# Side-chain replacements at a nanobody interface with HPr

The target was the phosphocarrier protein HPr from an Opitutae bacterium.

Target sequence: MSEPFDSEDLAIRTEQLVVVNEMGVHARPAAMVVRITNKYEGQIWVEKEGQDDRVNGKSIMGIMMLAAGPGSKLTIFTNSPQADELFAELRQLFAGKFQDG

Starting nanobody sequence: QVQLVESGGGSVQAGGSLRLSCAASGNILSFYIVGWFRQAPGKEREGVAALLPRPGITYYADSVKGRFTVSLDNAKNTVYLQMNSLKPEDTALYYCAALGRLPPRGRVRRSDFNYWGQGTQVTVSA

Structure prediction before any mutation:
Amino acid sequence: MSEPFDSEDLAIRTEQLVVVNEMGVHARPAAMVVRITNKYEGQIWVEKEGQDDRVNGKSIMGIMMLAAGPGSKLTIFTNSPQADELFAELRQLFAGKFQDG
Amino acid sequence: QVQLVESGGGSVQAGGSLRLSCAASGNILSFYIVGWFRQAPGKEREGVAALLPRPGITYYADSVKGRFTVSLDNAKNTVYLQMNSLKPEDTALYYCAALGRLPPRGRVRRSDFNYWGQGTQVTVSA
Repeated sequence: MSEPFDSEDLAIRTEQLVVVNEMGVHARPAAMVVRITNKYEGQIWVEKEGQDDRVNGKSIMGIMMLAAGPGSKLTIFTNSPQADELFAELRQLFAGKFQDG
Repeated sequence: QVQLVESGGGSVQAGGSLRLSCAASGNILSFYIVGWFRQAPGKEREGVAALLPRPGITYYADSVKGRFTVSLDNAKNTVYLQMNSLKPEDTALYYCAALGRLPPRGRVRRSDFNYWGQGTQVTVSA
């Protein structure tokens, strides 16, 4: 008898985050995102809701090309085995509005 | 409206090769993931390989790594599964499936795939 493998053999995880800071994801927030994403193994993709553009989540230029303004919904998907840690950091960053503490 | 049609299944001796094809009626680049699943008698359907057409990244189950290759022919709107070094345990009904919408949060699961082909039988004899 085999275990269910709905997604384990594919190992793709998703998270949706909302941009809540007034200036959106410009150069400094984008740099903060990639500082986080570059710590983790695997590949990370980001897509803005309503647009068919998919960018490399480890690329500052990729993140900036989303032009994600306030209220934008971003879907992050990844094959990283460290997805839980990655998403926790990203949730904290987005909820904190990209501010240095 | 989107239809996926598998072909290329058949019978082969252990150690042999087969190539499966999955032709899509819609634009294959519009999917987030195109995957190959298989189901052996009495077992649950399991993931075998996946392709993210954009940016063209492939993913494999551990049991087939190094033996199976998934690829895309965009001009023919077709995804292939090349199966080499086949073993009797690879015997199954093979399905092509596509994911047109990401789940908002969590793992991508078999139940998230919303387009499925009819399946093509692969039988590997000892």

The site lay across several HPr strands and their adjoining loops. It offered backbone hydrogen-bonding groups from I12 to Q16, a nonpolar surface formed by I12, W45 and F77, and a charged loop carrying D52, D53 and R54. All structures and effects on binding described here were computed, and none was measured.

In the starting model, the nanobody's CDR3 ran along the target's I12–Q16 strand, CDR2 lay against target Q43, W45 and the charged loop, and Y32 of CDR1 hydrogen-bonded to target E47. Residues were numbered sequentially along each chain, and both chains had an R54. Every replacement was made in the binder, and each mutant was built from and compared with the incumbent, the best design up to that point.

## CDR2 near Q43 and CDR3 along the strand

I57M/L102H/R105G gave a predicted loss relative to the starting design. Binder I57 had rested on target Q43, L102 had covered target T14, T75 and F77, and R105 had formed a salt bridge with target E15. Glycine could not supply that charge pair, but the mutant had no reliable pose and the loss could not be assigned to one replacement.

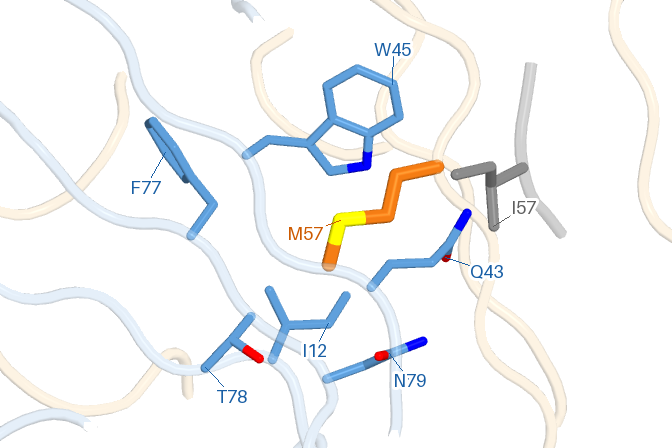
I57M is shown near target Q43, W45 and F77, with the old side chain in gray, the new one in orange and target residues in blue. Here and below, any dashes link polar atoms that lie close in one sampled model; a bond that most other predictions lack is treated as absent in the text.

I57A alone also produced a predicted loss. The complex could not be modelled with confidence, although the shorter side chain may have given up useful packing against target Q43.

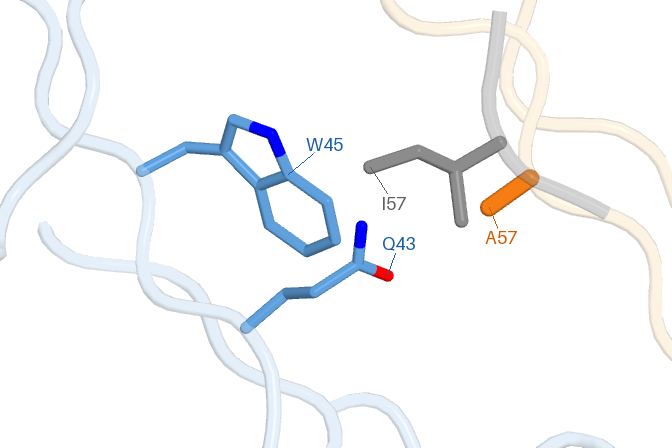
I57A is shown beside target Q43 and W45.

For I57F, the result was again a predicted loss, with the binding mode uncertain. Both shrinking and enlarging this side chain had thus been unfavorable, suggesting that isoleucine's shape suited the space beside target Q43 in the starting design.

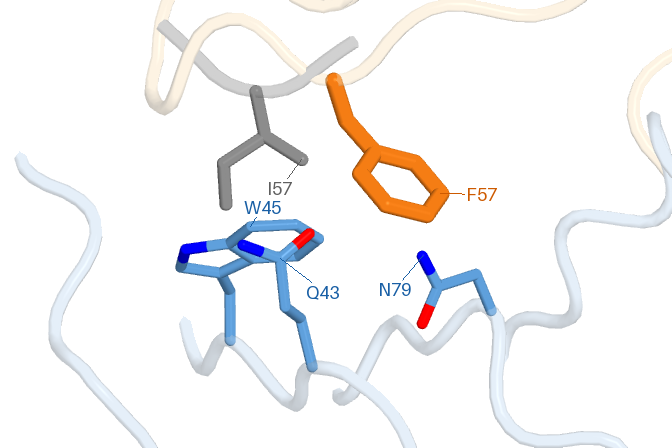
I57F is shown with target Q43, W45 and N79.

A predicted loss followed P55V/R107S/V108R. The original residues had contacted target W45, R13 and I12, respectively, with V108 also pairing with the I12 backbone. Arginine may have been poorly suited to that nonpolar neighbor, but no dependable pose was available to test the idea.

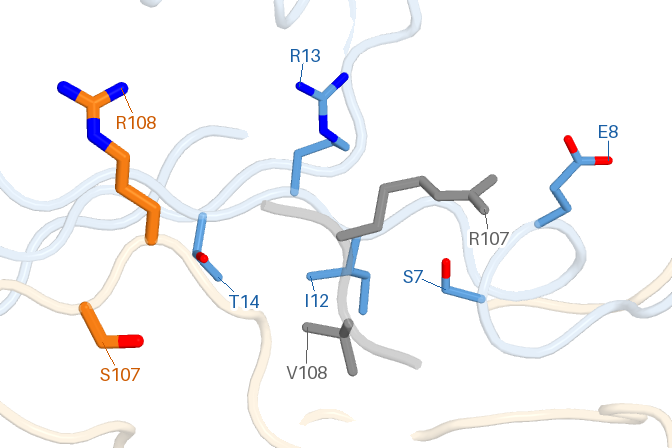
V108R and R107S are overlaid on the earlier design's pose, near target I12, R13 and T14.

P55F/V108I/R110G brought a large predicted gain and became the incumbent. Binder F55 kept the contact with target W45 and reached target R54 and V55. I108 retained its hold on target I12, adding packing against T14 and a backbone hydrogen bond with L10. Where R110 had only grazed target S7, G110 paired with the backbone of target E8.

The pose shifted, bringing framework F37 against target E8 and L10 and letting framework R45 hydrogen-bond to target S7, while binder P103 lost its packing on T14. Broader nonpolar contact and longer backbone pairing plausibly acted together, although their contributions were not separated.

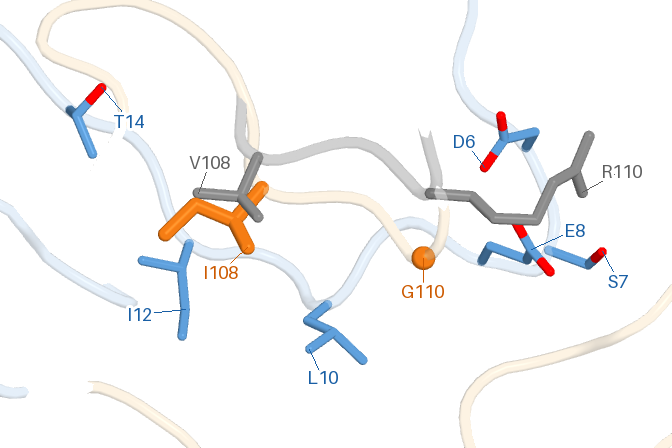
V108I and R110G are shown with target S7, E8, L10, I12 and T14.

## The W45–F77 surface and its surroundings

L52E/L102I/R109K caused a large predicted loss. In the incumbent, binder L52 lay on target W45 and F77, L102 lay on target T75 and F77, and R109 formed salt bridges with target E3 and D6. The mutant changed charge or shape at each of these places, and its lack of a reliable pose left the cause unresolved.

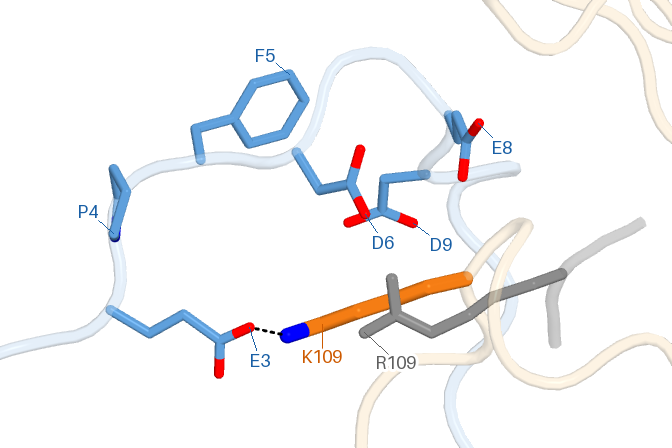
R109K is shown near target E3, D6, E8 and D9.

I57L registered a predicted loss. Isoleucine by now only brushed target Q43, whereas leucine packed against Q43, W45 and F77. Binder L52 lost its own contact with W45, so the leucines may have competed for that surface, but the otherwise broader contacts did not explain the result.

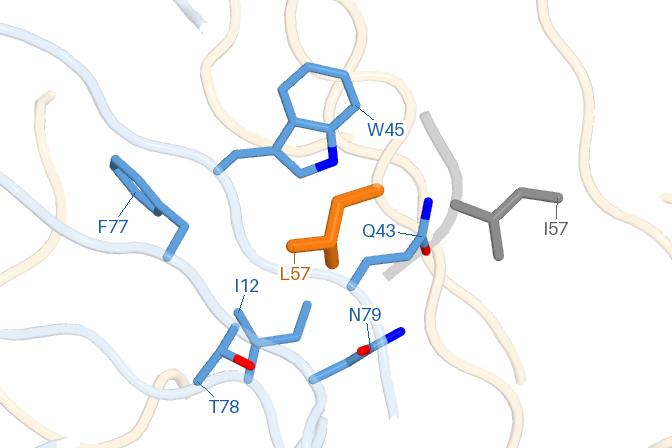
I57L is shown near target Q43, W45 and F77, with the old binder overlaid on the new pose.

With L52I/R54L there was a predicted loss. Binder residue 52 moved from target W45 and F77 to I12, while residue 54 gave up its salt bridge with target D52 and settled on W45. The pose shifted, and the framework contacts with target S7, E8 and L10 disappeared. These costs may have outweighed any relief of repulsion between binder R54 and target R54.

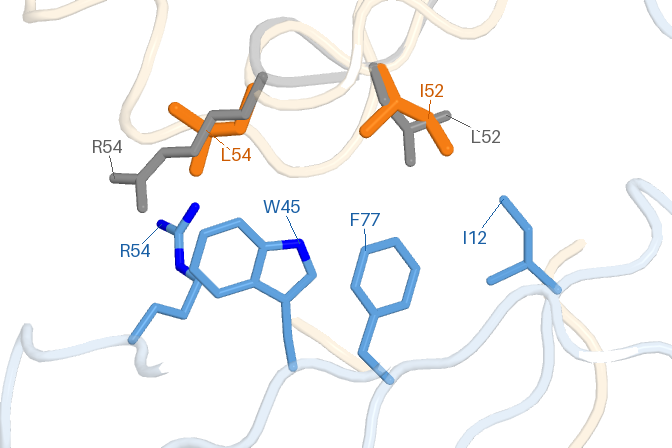
R54L and L52I are shown with target I12, W45, R54 and F77, with the old binder overlaid on the new pose.

F55L/P104T/G106H likewise led to a predicted loss. Binder L55 stayed on target W45 and R54, exchanging V55 for F77. H106 preserved the backbone pairing with target T14 and added hydrogen bonds to R13 and E15. However, T104 made no stable contact where proline had packed and hydrogen-bonded with target Q16, and binder T58 lost its hydrogen bond to target N79. The new contacts apparently did not compensate.

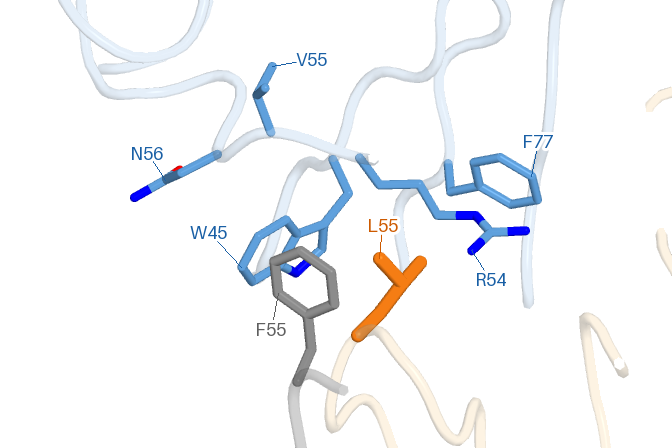
F55L is shown among target W45, R54, V55 and F77.

I57A/T58I yielded a predicted gain and was carried forward. Binder A57, like the isoleucine before it, scarcely reached target Q43. I58 kept threonine's packing on target W45 and its backbone hydrogen bond to N79, and extended to I12. Binder P104 also gained a backbone hydrogen bond with target E15. Better coverage of the nonpolar surface by I58 was a reasonable explanation, but I57A had been tested alone only in the starting design, so neither replacement could take sole credit.

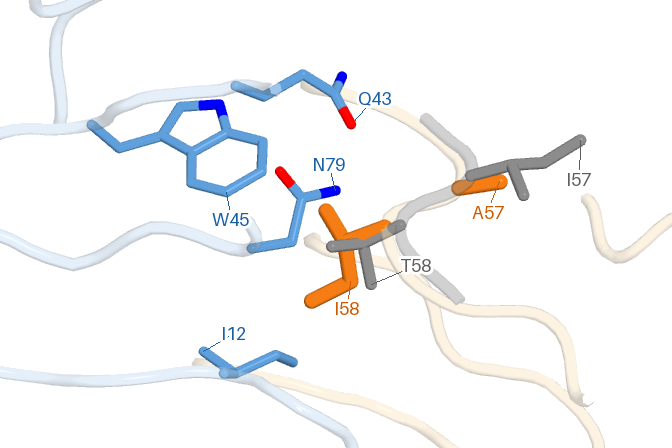
T58I and I57A are shown with target I12, Q43, W45 and N79.

F55Y/R105D left predicted binding essentially unchanged, and the incumbent was retained. Binder Y55 held target W45 but released R54 and V55. D105 made no lasting contact, whereas arginine had bonded to target T14 and E15. Removing a positive charge near target R91, along with rearranged CDR1 contacts, may have offset these losses.

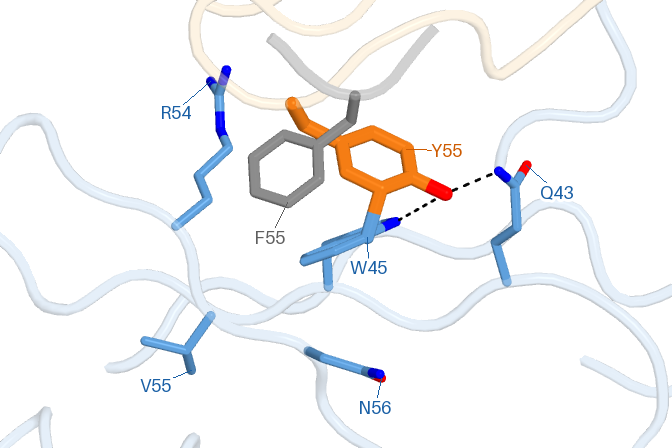
F55Y is shown near target W45, R54, V55 and N56.

## CDR3 beside T14, E15 and Q16

I33W/P104H/G106D resulted in a large predicted loss. Binder I33 had made only marginal contact with target I12, while P104 and G106 had paired with the target backbone from T14 to Q16. The mutant could not be placed confidently. Added bulk, removal of proline's conformational restraint and an aspartate near target E15 were all possible causes.

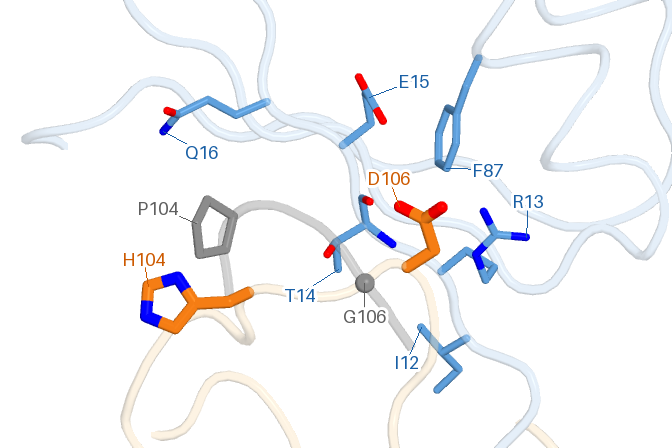
G106D and P104H are overlaid on the earlier design's pose, beside target R13, T14, E15 and Q16.

The predicted loss for L102F/P104V was also large. Leucine had fitted against target T14, T75 and F77, but the bulkier phenylalanine found no stable contact. V104 only skimmed target T14 and E15, without proline's backbone bonds to E15 and Q16. Both replacements were nonpolar, suggesting that this part of CDR3 depended on shape as well as hydrophobicity.

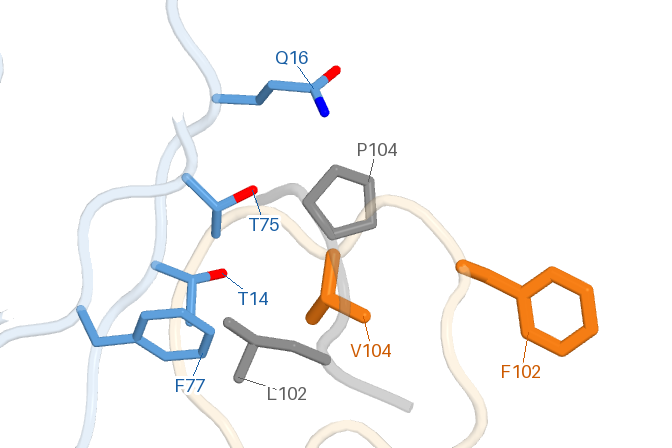
P104V and L102F are shown with target T14, Q16, T75 and F77.

## CDR2 between Q43 and the charged loop

A57T incurred a large predicted loss. Threonine formed a hydrogen bond with target Q43, which alanine had hardly touched, but the pose shifted and framework F37 and R45 lost contacts with target S7, E8 and L10. The local bond appeared to come at the expense of the wider interface.

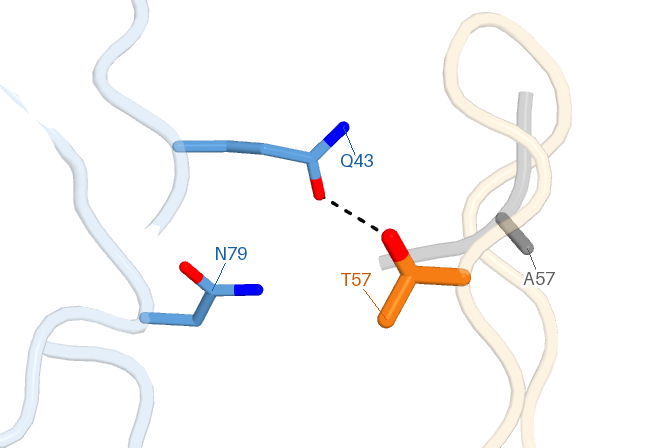
A57T is shown beside target Q43 and N79.

L52E on its own delivered a predicted gain and became the incumbent. Leucine had contacted target W45 and F77. Glutamate still lay against W45 and formed a salt bridge with target R54, while binder Y32 picked up F77 and binder F55 exchanged target R54 for N56. Glutamate probably suited this boundary because its methylene groups could meet the aromatic ring while its carboxylate reached the arginine. The earlier loss with L52E/L102I/R109K may therefore have arisen from the accompanying replacements, although the background also differed.

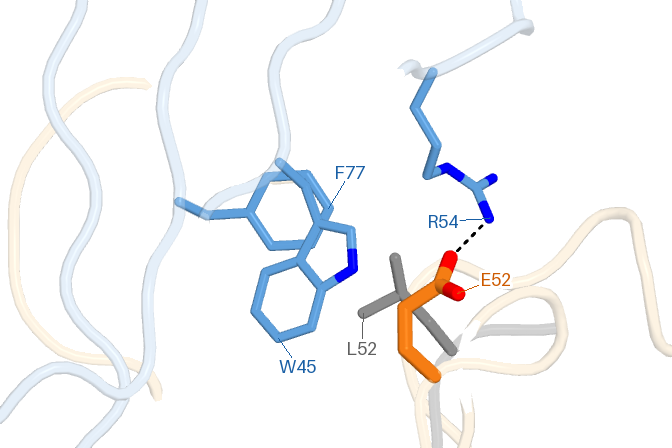
L52E is shown with target W45, R54 and F77.

## The N-terminal segment and the charged loop

I108F/R109T/F113W showed a large predicted loss. Binder I108 had paired with the backbone of target L10 and I12, R109 had formed salt bridges with target D6 and D9, and F113 had rested on target L10. No trustworthy pose emerged. Threonine could not maintain the salt bridges, and the larger aromatic groups may have crowded the target segment.

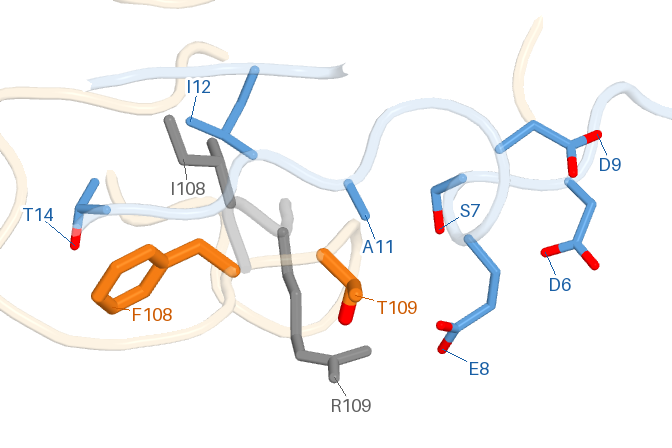
I108F and R109T are shown near target D6, D9, I12 and T14.

L29Y/R54H produced a large predicted loss. Binder residue 29 remained at the fringe of target R54. Binder H54 packed against that arginine but lacked the incumbent's salt bridge with target D53. The pose shifted, and framework contacts with target S7 and L10 gave way to contacts with F5. Both mutants that replaced binder R54 thus lost a salt bridge and moved, consistent with an anchoring role, although neither isolated it.

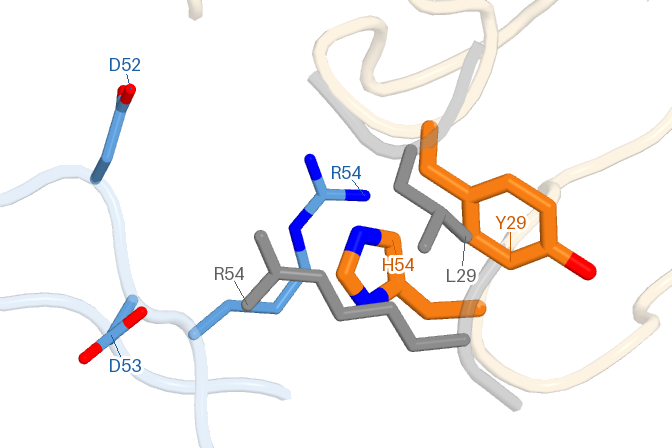
R54H and L29Y are shown with target D52, D53 and R54.

## The interface as a whole

The best design carried L52E/P55F/I57A/T58I/V108I/R110G. It showed a large predicted gain over the starting nanobody, and its interface was modelled with confidence.

Final nanobody sequence: QVQLVESGGGSVQAGGSLRLSCAASGNILSFYIVGWFRQAPGKEREGVAALEPRFGAIYYADSVKGRFTVSLDNAKNTVYLQMNSLKPEDTALYYCAALGRLPPRGRIRGSDFNYWGQGTQVTVSA

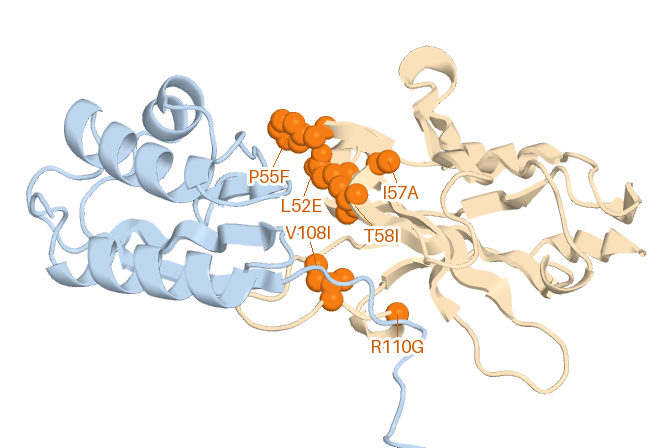
The final complex is shown with the target in pale blue, the binder in pale orange and the side chains that differ from the start as orange spheres.

The predictions favored a CDR3 that paired with the target backbone between E8 and Q16, through binder P104, G106, I108 and G110. Leucine at binder position 102 fitted against target T14, T75 and F77, and arginine at 109 complemented target D6 and D9. Binder F37, R45 and F113 extended the interface over the target's N-terminal segment.

Around target W45, the preferred combination was an aromatic residue at binder position 55, isoleucine at 58 and a small alanine at 57. Complementary charges bordered this surface, with binder E52 facing target R54 and binder R54 facing target D53, while binder Y32 hydrogen-bonded to target E47.

The predictions disfavored mutants that replaced binder R54, L102 or P104, or put arginine or phenylalanine at 108, although all of that evidence came from combined replacements. They also disfavored extra contact at binder position 57 when it displaced neighboring packing or drew the framework away from target S7, E8 and L10.